# Side-chain swaps in a minibinder against a DUF5615 family PIN-like protein

The target was a DUF5615 family PIN-like protein from Phenylobacterium sp., possibly a single domain of it. Its site combined a helical stretch, neighbouring strands and loops, with hydrophobic side chains set among charged ones. The binder was a helical protein of 94 residues. All structures and binding outcomes were estimated by computation, and none was measured.

Target sequence: MRFLVDESCSRAIADALAGAGHDLLVTSATMPGASDRELADLAVDQDRIVVSENFDFGELAVRDRVPIPGVILLQVASPRMAERVARLLAALDNLGDGTRDYLTIVEQSRIRRRRLR

Starting binder sequence: SEEEDREIFREKKEELKRLEKEIKDPEDKKYLEEALKIIEKLEKLEVTPEEMKKLAKILIKIAEGAKDPKFKEFVYDLWADVFLIRLEREAAAQ

Here is the predicted structure of the unmutated complex.
């Protein structure tokens, strides 16, 4: 899948997604200082699903109706990065292309999904 | 809809009351009472989106301070309900 991973995500998240074979744009390395709106517009332009811990992308997609291809927000309660990584990878293995056109919130024990369009 | 939103918060209130029976830590009991008051405000739907943002900030502080893992997860899940409901109302008001 094609993702945009913003600076709110740890390197471990980006590395895990890349190791699973996904096509990543990691914006912390390529676009330091870009606003959330600029990153959302880039995700639209490049047809990338946003992966972030920054819930402002949910506001952009839902309230502001920016046509982001999909938004995955991470809110895993575990303090251990390995568990957060495993949770994200399990969610993607379960949902796959089902994350397109959705706001998906990945929690410790629950996945929330809301259709964007 | 407002009816669906009220039901969400009513169910959260009932879930929190059940969870209360399992909470032993005194600080978590205090946080739980605070969360219950927040849910009761939200259930009435008399709060503005701005007020919902303020309540959500309190919920994050509760979630970060909570020690019981089930209670911590509950508060994050409640926060996500508040977040989504607020966004739906803001979008509808446009």
């Amino acid at each position: 899948m094609r993702f945009l991973v913003d600076e709110s995500c740890s390197r471990a998240i980006a590395d895990a997604l890349a190791g699973a074979g996904h096509d990543l744009l990691v914006t912390s390395a390529t676009m330091p200082g870009a606003s959330d709106r600029e990153l959302a517009d880039l995700a639209v332009d490049q047809d990338r699903i946003v992966v972030s811990e920054n819930f402002d992308f949910g506001e952009l997609a839902v309230r502001d109706r920016v046509p982001i291809p999909g938004v995955i927000l991470l809110q895993v309660a575990s303090p251990r990065m390995a568990e957060r990584v495993a949770r994200l990878l399990a969610a993607l293995d379960n949902l796959g292309d089902g994350t397109r056109d959705y706001l998906t919130i990945v929690e410790q024990s629950r996945i929330r999904r809301r259709r964007l369009r | 809809s407002e009816e669906e939103d009220r039901e969400i918060f009513r169910e959260k209130k009932e879930e929190l009351k059940r969870l209360e029976k399992e909470i032993k830590d005194p600080e978590d009991k205090k946080y739980l009472e605070e969360a219950l008051k927040i849910i009761e405000k939200l259930e009435k739907l008399e709060v503005t989106p701005e007020e919902m943002k303020k309540l959500a900030k309190i919920l994050i502080k509760i979630a970060e301070g909570a020690k019981d893992p089930k209670f911590k997860e509950f508060v994050y899940d409640l926060w996500a309900d508040v977040f989504l409901i607020r966004l739906e109302r803001e979008a509808a008001a446009q």

In the starting model, helix 4 of the binder lay across the site. Its Trp79, Phe83, Leu84 and Leu87 covered a patch that included target Phe55, Val62 and Ile105, while its acidic residues paired with target Arg63, Arg110, Arg112 and Arg114. Each variant was compared with the template, meaning the best design up to that point.

## E73T

Predicted affinity was much lower with E73T. In helix 4, binder Glu73 had rested against target Gln108 and hydrogen-bonded to Ser109, including its backbone. Threonine only grazed target Ala77, and the salt bridge from binder Asp77 to target Arg112 also disappeared. The shorter side chain probably could not reach the polar loop.

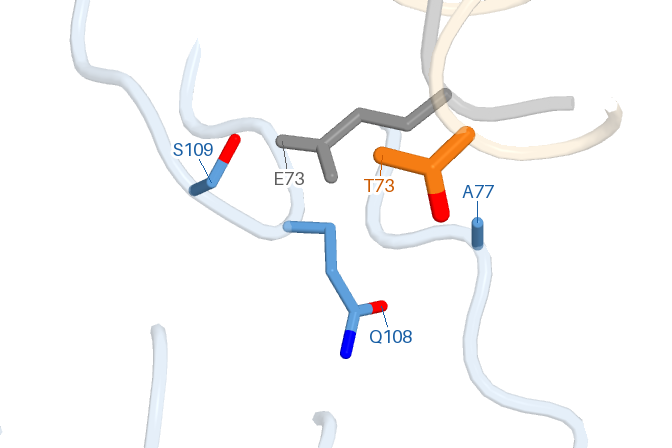
E73T near target Ala77, Gln108 and Ser109, with the old side chain gray, the new one orange and target residues blue. Each close-up shows one of several predicted models, with close polar atoms joined by dashes; the text goes by what most predictions agree on, which may be fewer bonds.

## L87Q

The calculation strongly disfavored L87Q. Binder Leu87, farther along helix 4, had lain against target Glu59 and Val62, whereas the variant could not be placed reliably on the target. A polar amide may be a poor substitute for hydrocarbon beside the valine.

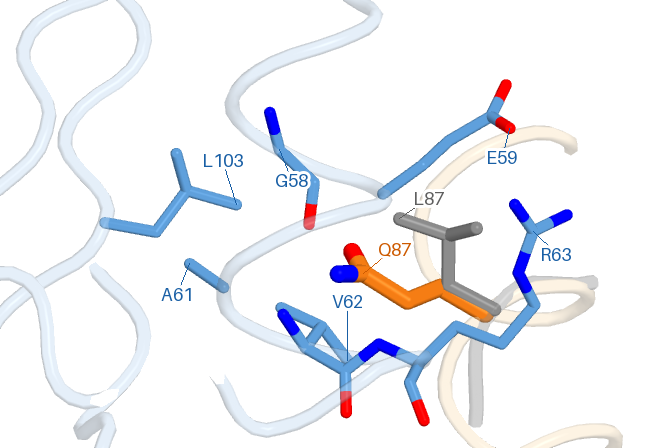
L87Q laid onto the earlier design's pose, with target Gly58, Glu59, Val62, Arg63 and Leu103.

## E88D

E88D was predicted to boost binding and became the template. Both glutamate and aspartate at this helix 4 position formed a salt bridge with target Arg114, so the contacts did not explain the gain. Aspartate, one methylene shorter, may hold the same pairing with less flexibility to lose.

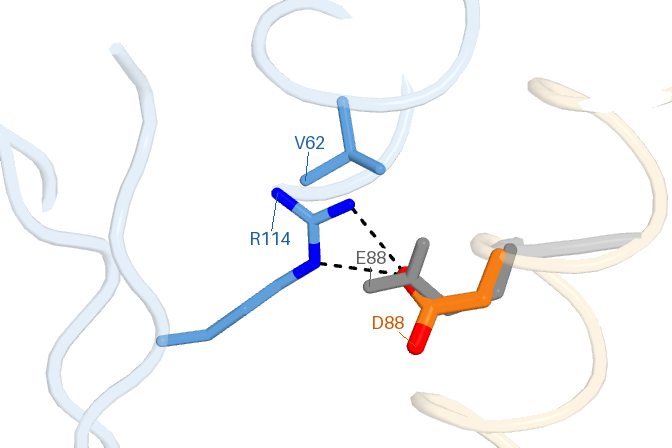
E88D with target Val62 and Arg114.

## D81W

Computed binding went down sharply with D81W. Binder Asp81, in the middle of helix 4, had formed a salt bridge with target Arg112, and the variant had no dependable binding geometry. Tryptophan removed the complementary charge and added a bulky ring, either of which could account for the loss.

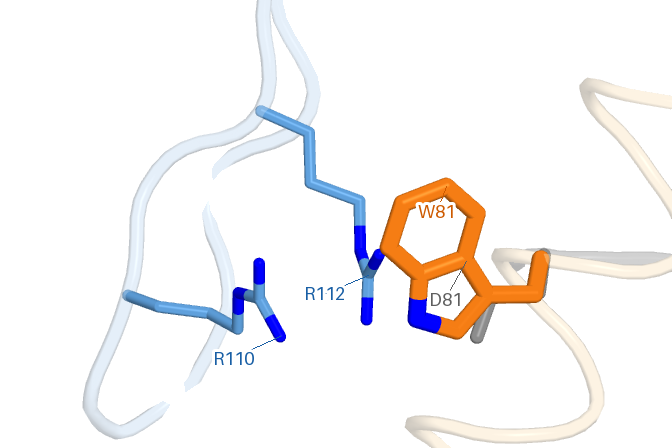
D81W with target Arg110 and Arg112.

## L87R

L87R was far inferior by the score. Binder Leu87 had been nestled against target Gly58, Glu59 and Val62, and with arginine the docking became uncertain. Although Glu59 offered an opposite charge, a long, charged side chain apparently could not replace the leucine's nonpolar fit.

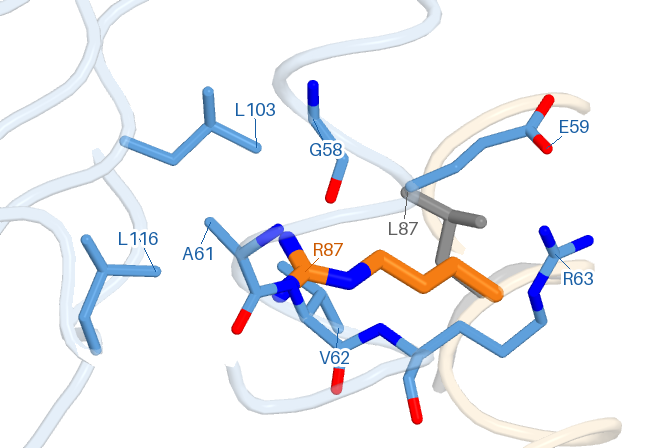
L87R laid onto the earlier design's pose, with target residues including Gly58, Glu59, Val62 and Arg63.

## R86H

The calculation favored R86H, which was carried forward alongside E88D. In helix 4, binder Arg86 had formed a salt bridge with target Glu59 but also sat near the like charge of target Arg63. Histidine, usually neutral, hydrogen-bonded to Glu59 without that repulsion. Binder Lys53 also gained salt bridges to target Asp56 and Glu59. These changes plausibly outweighed the backbone hydrogen bonds lost at target Ser109 and Arg65.

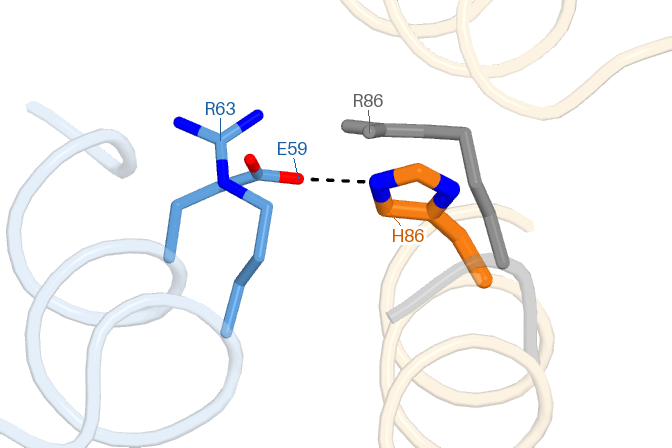
R86H with target Glu59 and Arg63.

## A56M

Predicted affinity was essentially unchanged by A56M, and the template was retained. Binder Ala56, in helix 3, had only brushed target Phe55, while methionine settled against the ring. The position seemed to have room for a larger nonpolar group, but the added contact brought no clear benefit.

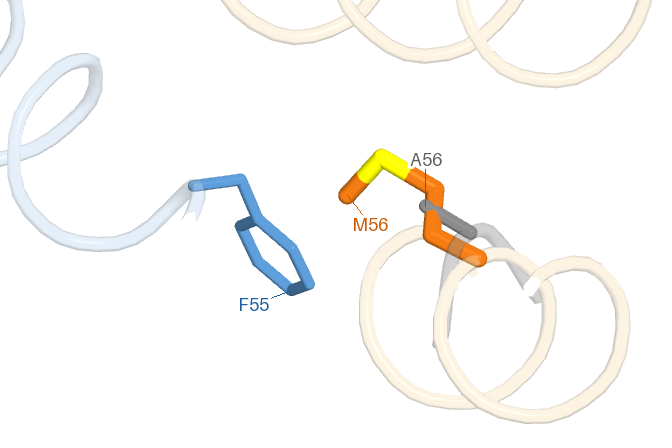
A56M with target Phe55.

## F83H

F83H was predicted to diminish binding. Binder Phe83, in helix 4, had contacted target Phe55, Gly58, Glu59 and Leu73, and histidine kept only Phe55 of these. Binder Ile60 also lost touch with Phe55. The smaller, more polar ring probably filled this largely hydrophobic recess less well.

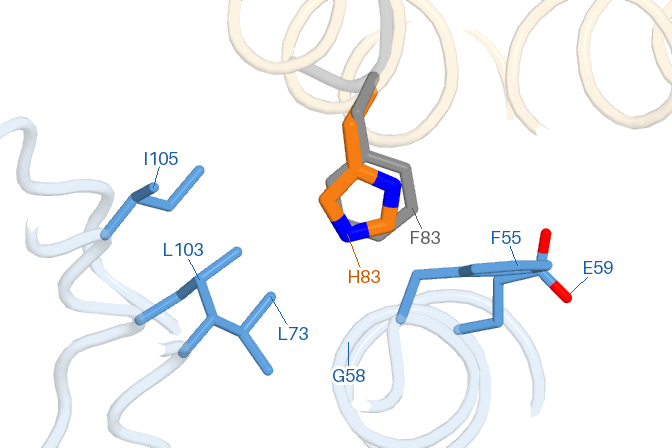
F83H with target Phe55, Gly58, Glu59, Leu73, Leu103 and Ile105.

## L87W

With L87W, predicted affinity was far lower. The contacts of binder Leu87 with target Gly58, Glu59 and Val62 gave way to an unreliable model of the complex. Tryptophan is hydrophobic, so the result suggested that size or shape mattered here as well as polarity.

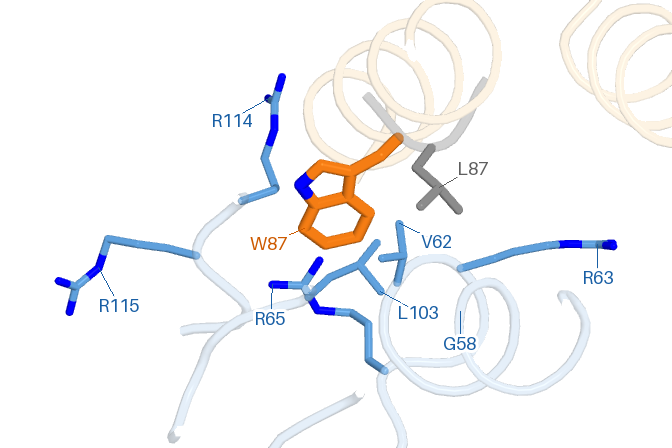
L87W with target residues including Gly58, Val62, Leu103 and Arg114.

## L87F

Computed binding also dropped steeply with L87F, and no trustworthy binding mode emerged. Phenylalanine is smaller than tryptophan and wholly nonpolar, but its flat, rigid ring presumably could not match the fit of branched leucine against the target helix at Gly58 and Val62.

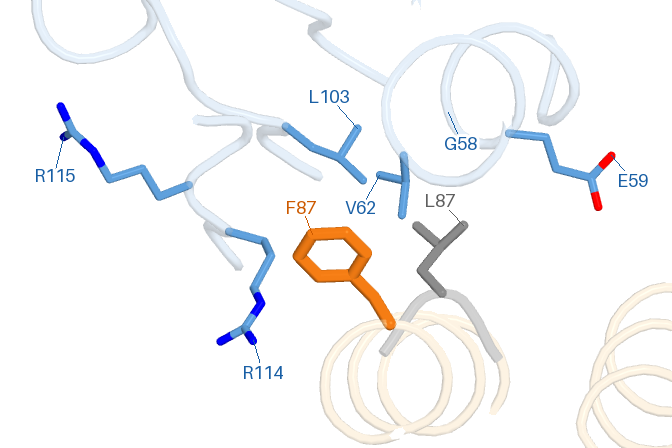
L87F with target residues including Gly58, Glu59, Val62 and Leu103.

## I23V

I23V was about level with the template by the score and was not kept. Neither side chain at this binder loop position made lasting contact with the target. Binder Ala56 moved into contact with target Phe55, with no evident effect on the outcome.

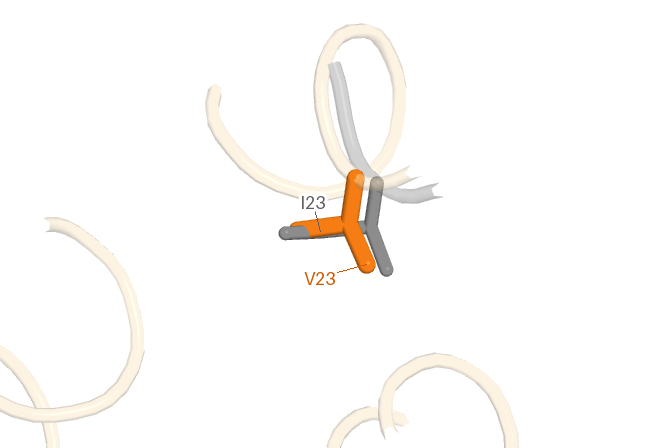
I23V, with no target residue close enough to be drawn.

## L87E

L87E was predicted to diminish binding greatly. Where binder Leu87 had met target Gly58, Glu59 and Val62, the variant yielded no credible placement. A carboxylate here would give up nonpolar contact and could also be repelled by Glu59.

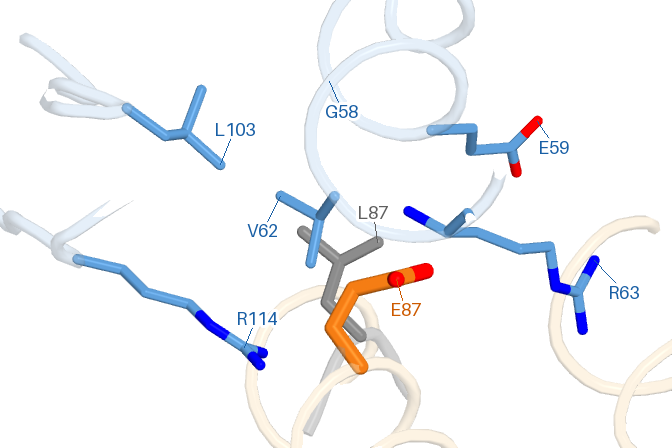
L87E with target Gly58, Glu59, Val62, Arg63, Leu103 and Arg114.

## K13R

The calculation was indifferent to K13R, so the template stood. This swap in binder helix 1 preserved the positive charge, and neither residue engaged the target consistently. A new contact between binder Tyr76 and target Val76 made no apparent difference.

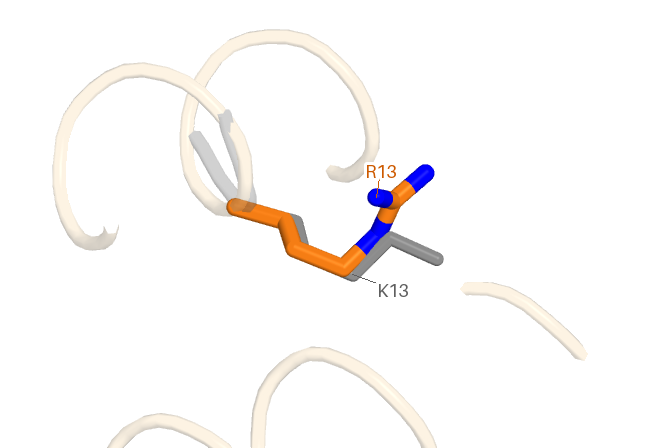
K13R, with no target residue near enough to be shown.

## R89M

Computed binding held steady with R89M, which was not adopted. Although binder position 89 belonged to helix 4, neither arginine nor methionine kept contact with the target. Contacts elsewhere were gained and lost, including loss of the salt bridge from binder Lys53 to target Asp56, with little net effect.

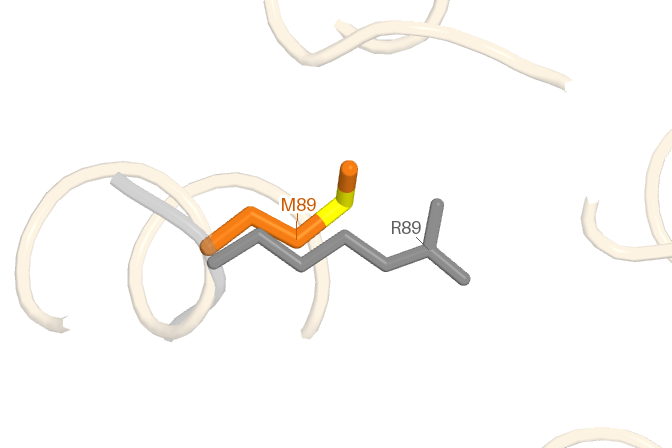
R89M, with no target residue within drawing range.

## K53H

Predicted affinity was higher with K53H, and this variant became the template. Binder Lys53, in helix 3, had formed salt bridges with target Asp56 and Glu59 while lying close to Arg63. Histidine hydrogen-bonded to Asp56 and stayed against Glu59, without the like-charge encounter. Binder Lys57 took up a salt bridge with Asp56, and binder Ala56 and Tyr76 met target Phe55 and Val76, respectively. As at position 86, a compact polar ring appeared to suit this mixed-charge surface better than a long cation.

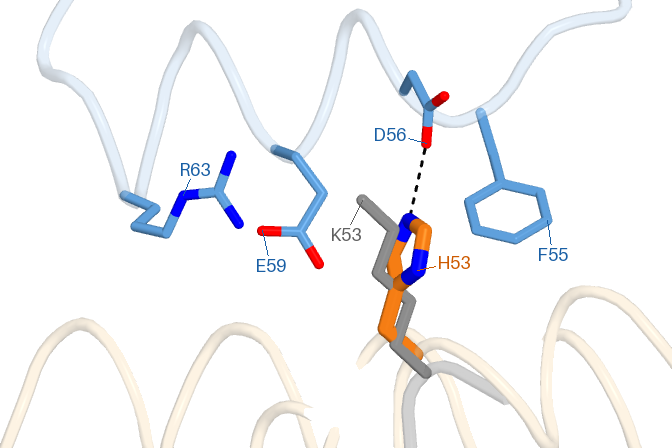
K53H with target Phe55, Asp56, Glu59 and Arg63.

## D88H

D88H was heavily disfavored by the calculation. Binder Asp88 had paired with target Arg114, whereas histidine found no stable partner. The hydrogen bond from binder His53 shifted from target Asp56 to Glu59, and binder Phe83 lost contact with target Leu73. Since both glutamate and aspartate had made the salt bridge, negative charge was probably the main requirement here.

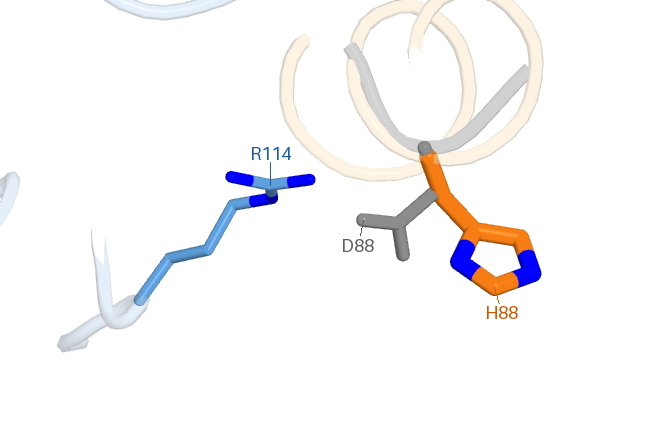
D88H with target Arg114.

## A56R

Computed binding went down a long way with A56R. Binder Ala56 had rested on target Phe55, while arginine formed a salt bridge with target Glu59 instead. Binder His53 lost its contacts with target Asp56 and Glu59, and binder Lys57 left Phe55. Methionine had been tolerated on an earlier template, so the likely problem was a charged group competing with His53 for Glu59, more than bulk alone.

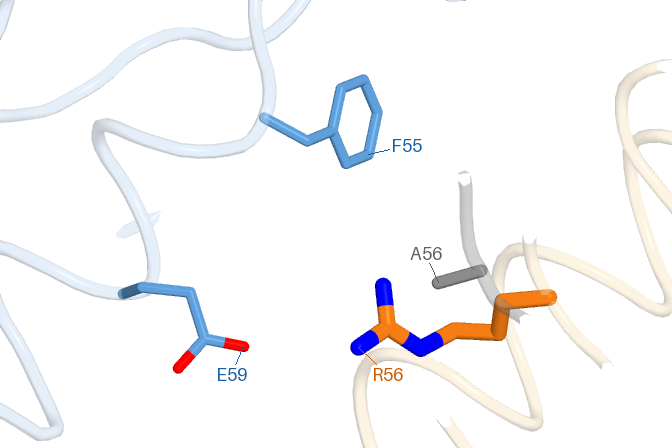
A56R with target Phe55 and Glu59.

## L87E in the His53 template

Retested after K53H, L87E was again far inferior by the score. Binder Leu87 now touched target Glu59, Val62 and Arg114, and the variant once more lacked a reliable docked arrangement. The nearby arginine evidently did not compensate for replacing leucine with an acid.

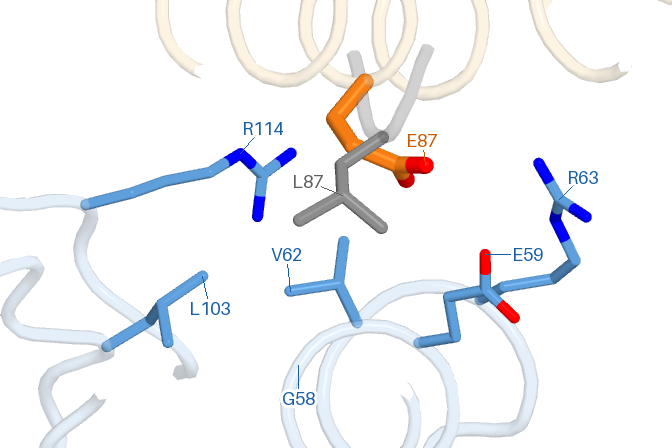
L87E with target Gly58, Glu59, Val62, Arg63, Leu103 and Arg114.

## The final design

The best design was K53H/R86H/E88D. Its predicted affinity was much higher than that of the starting binder, and its interface was modelled with confidence.

Final binder sequence: SEEEDREIFREKKEELKRLEKEIKDPEDKKYLEEALKIIEKLEKLEVTPEEMHKLAKILIKIAEGAKDPKFKEFVYDLWADVFLIHLDREAAAQ

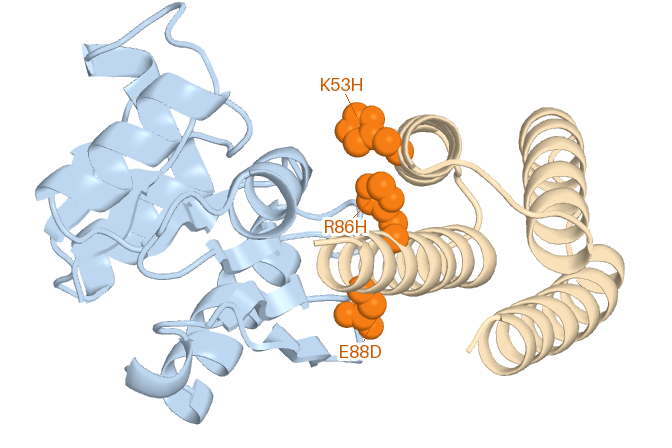
The whole final complex, with the target pale blue, the binder pale orange and the side chains that differ from the start as orange spheres.

## What the predictions favored at this site

The predictions favored a closely fitted hydrophobic center on binder helix 4. Position 87 called for leucine beside target Val62, as every polar, charged or aromatic replacement tried was strongly disfavored. At position 83, phenylalanine suited target Phe55 and Leu73 better than histidine did. Binder Tyr76, Trp79 and Leu84 extended the packing, although they were never varied.

Around that center, the calculations favored acids facing the target's arginines: Asp81 toward Arg112, and position 88 toward Arg114, where aspartate was preferred to glutamate. The longer reach of binder Glu73 suited the target loop at Gln108 and Ser109. Where target Asp56 and Glu59 adjoined Arg63, histidines at binder positions 53 and 86 were favored, probably because they supplied hydrogen bonds without repelling the arginine.

The swaps to avoid were those that replaced Leu87 or Phe83, removed an acid at 73, 81 or 88, or put arginine at 56 in place of a nonpolar residue. Swaps away from the contact surface, at binder positions 13, 23 and 89, left predicted binding about the same.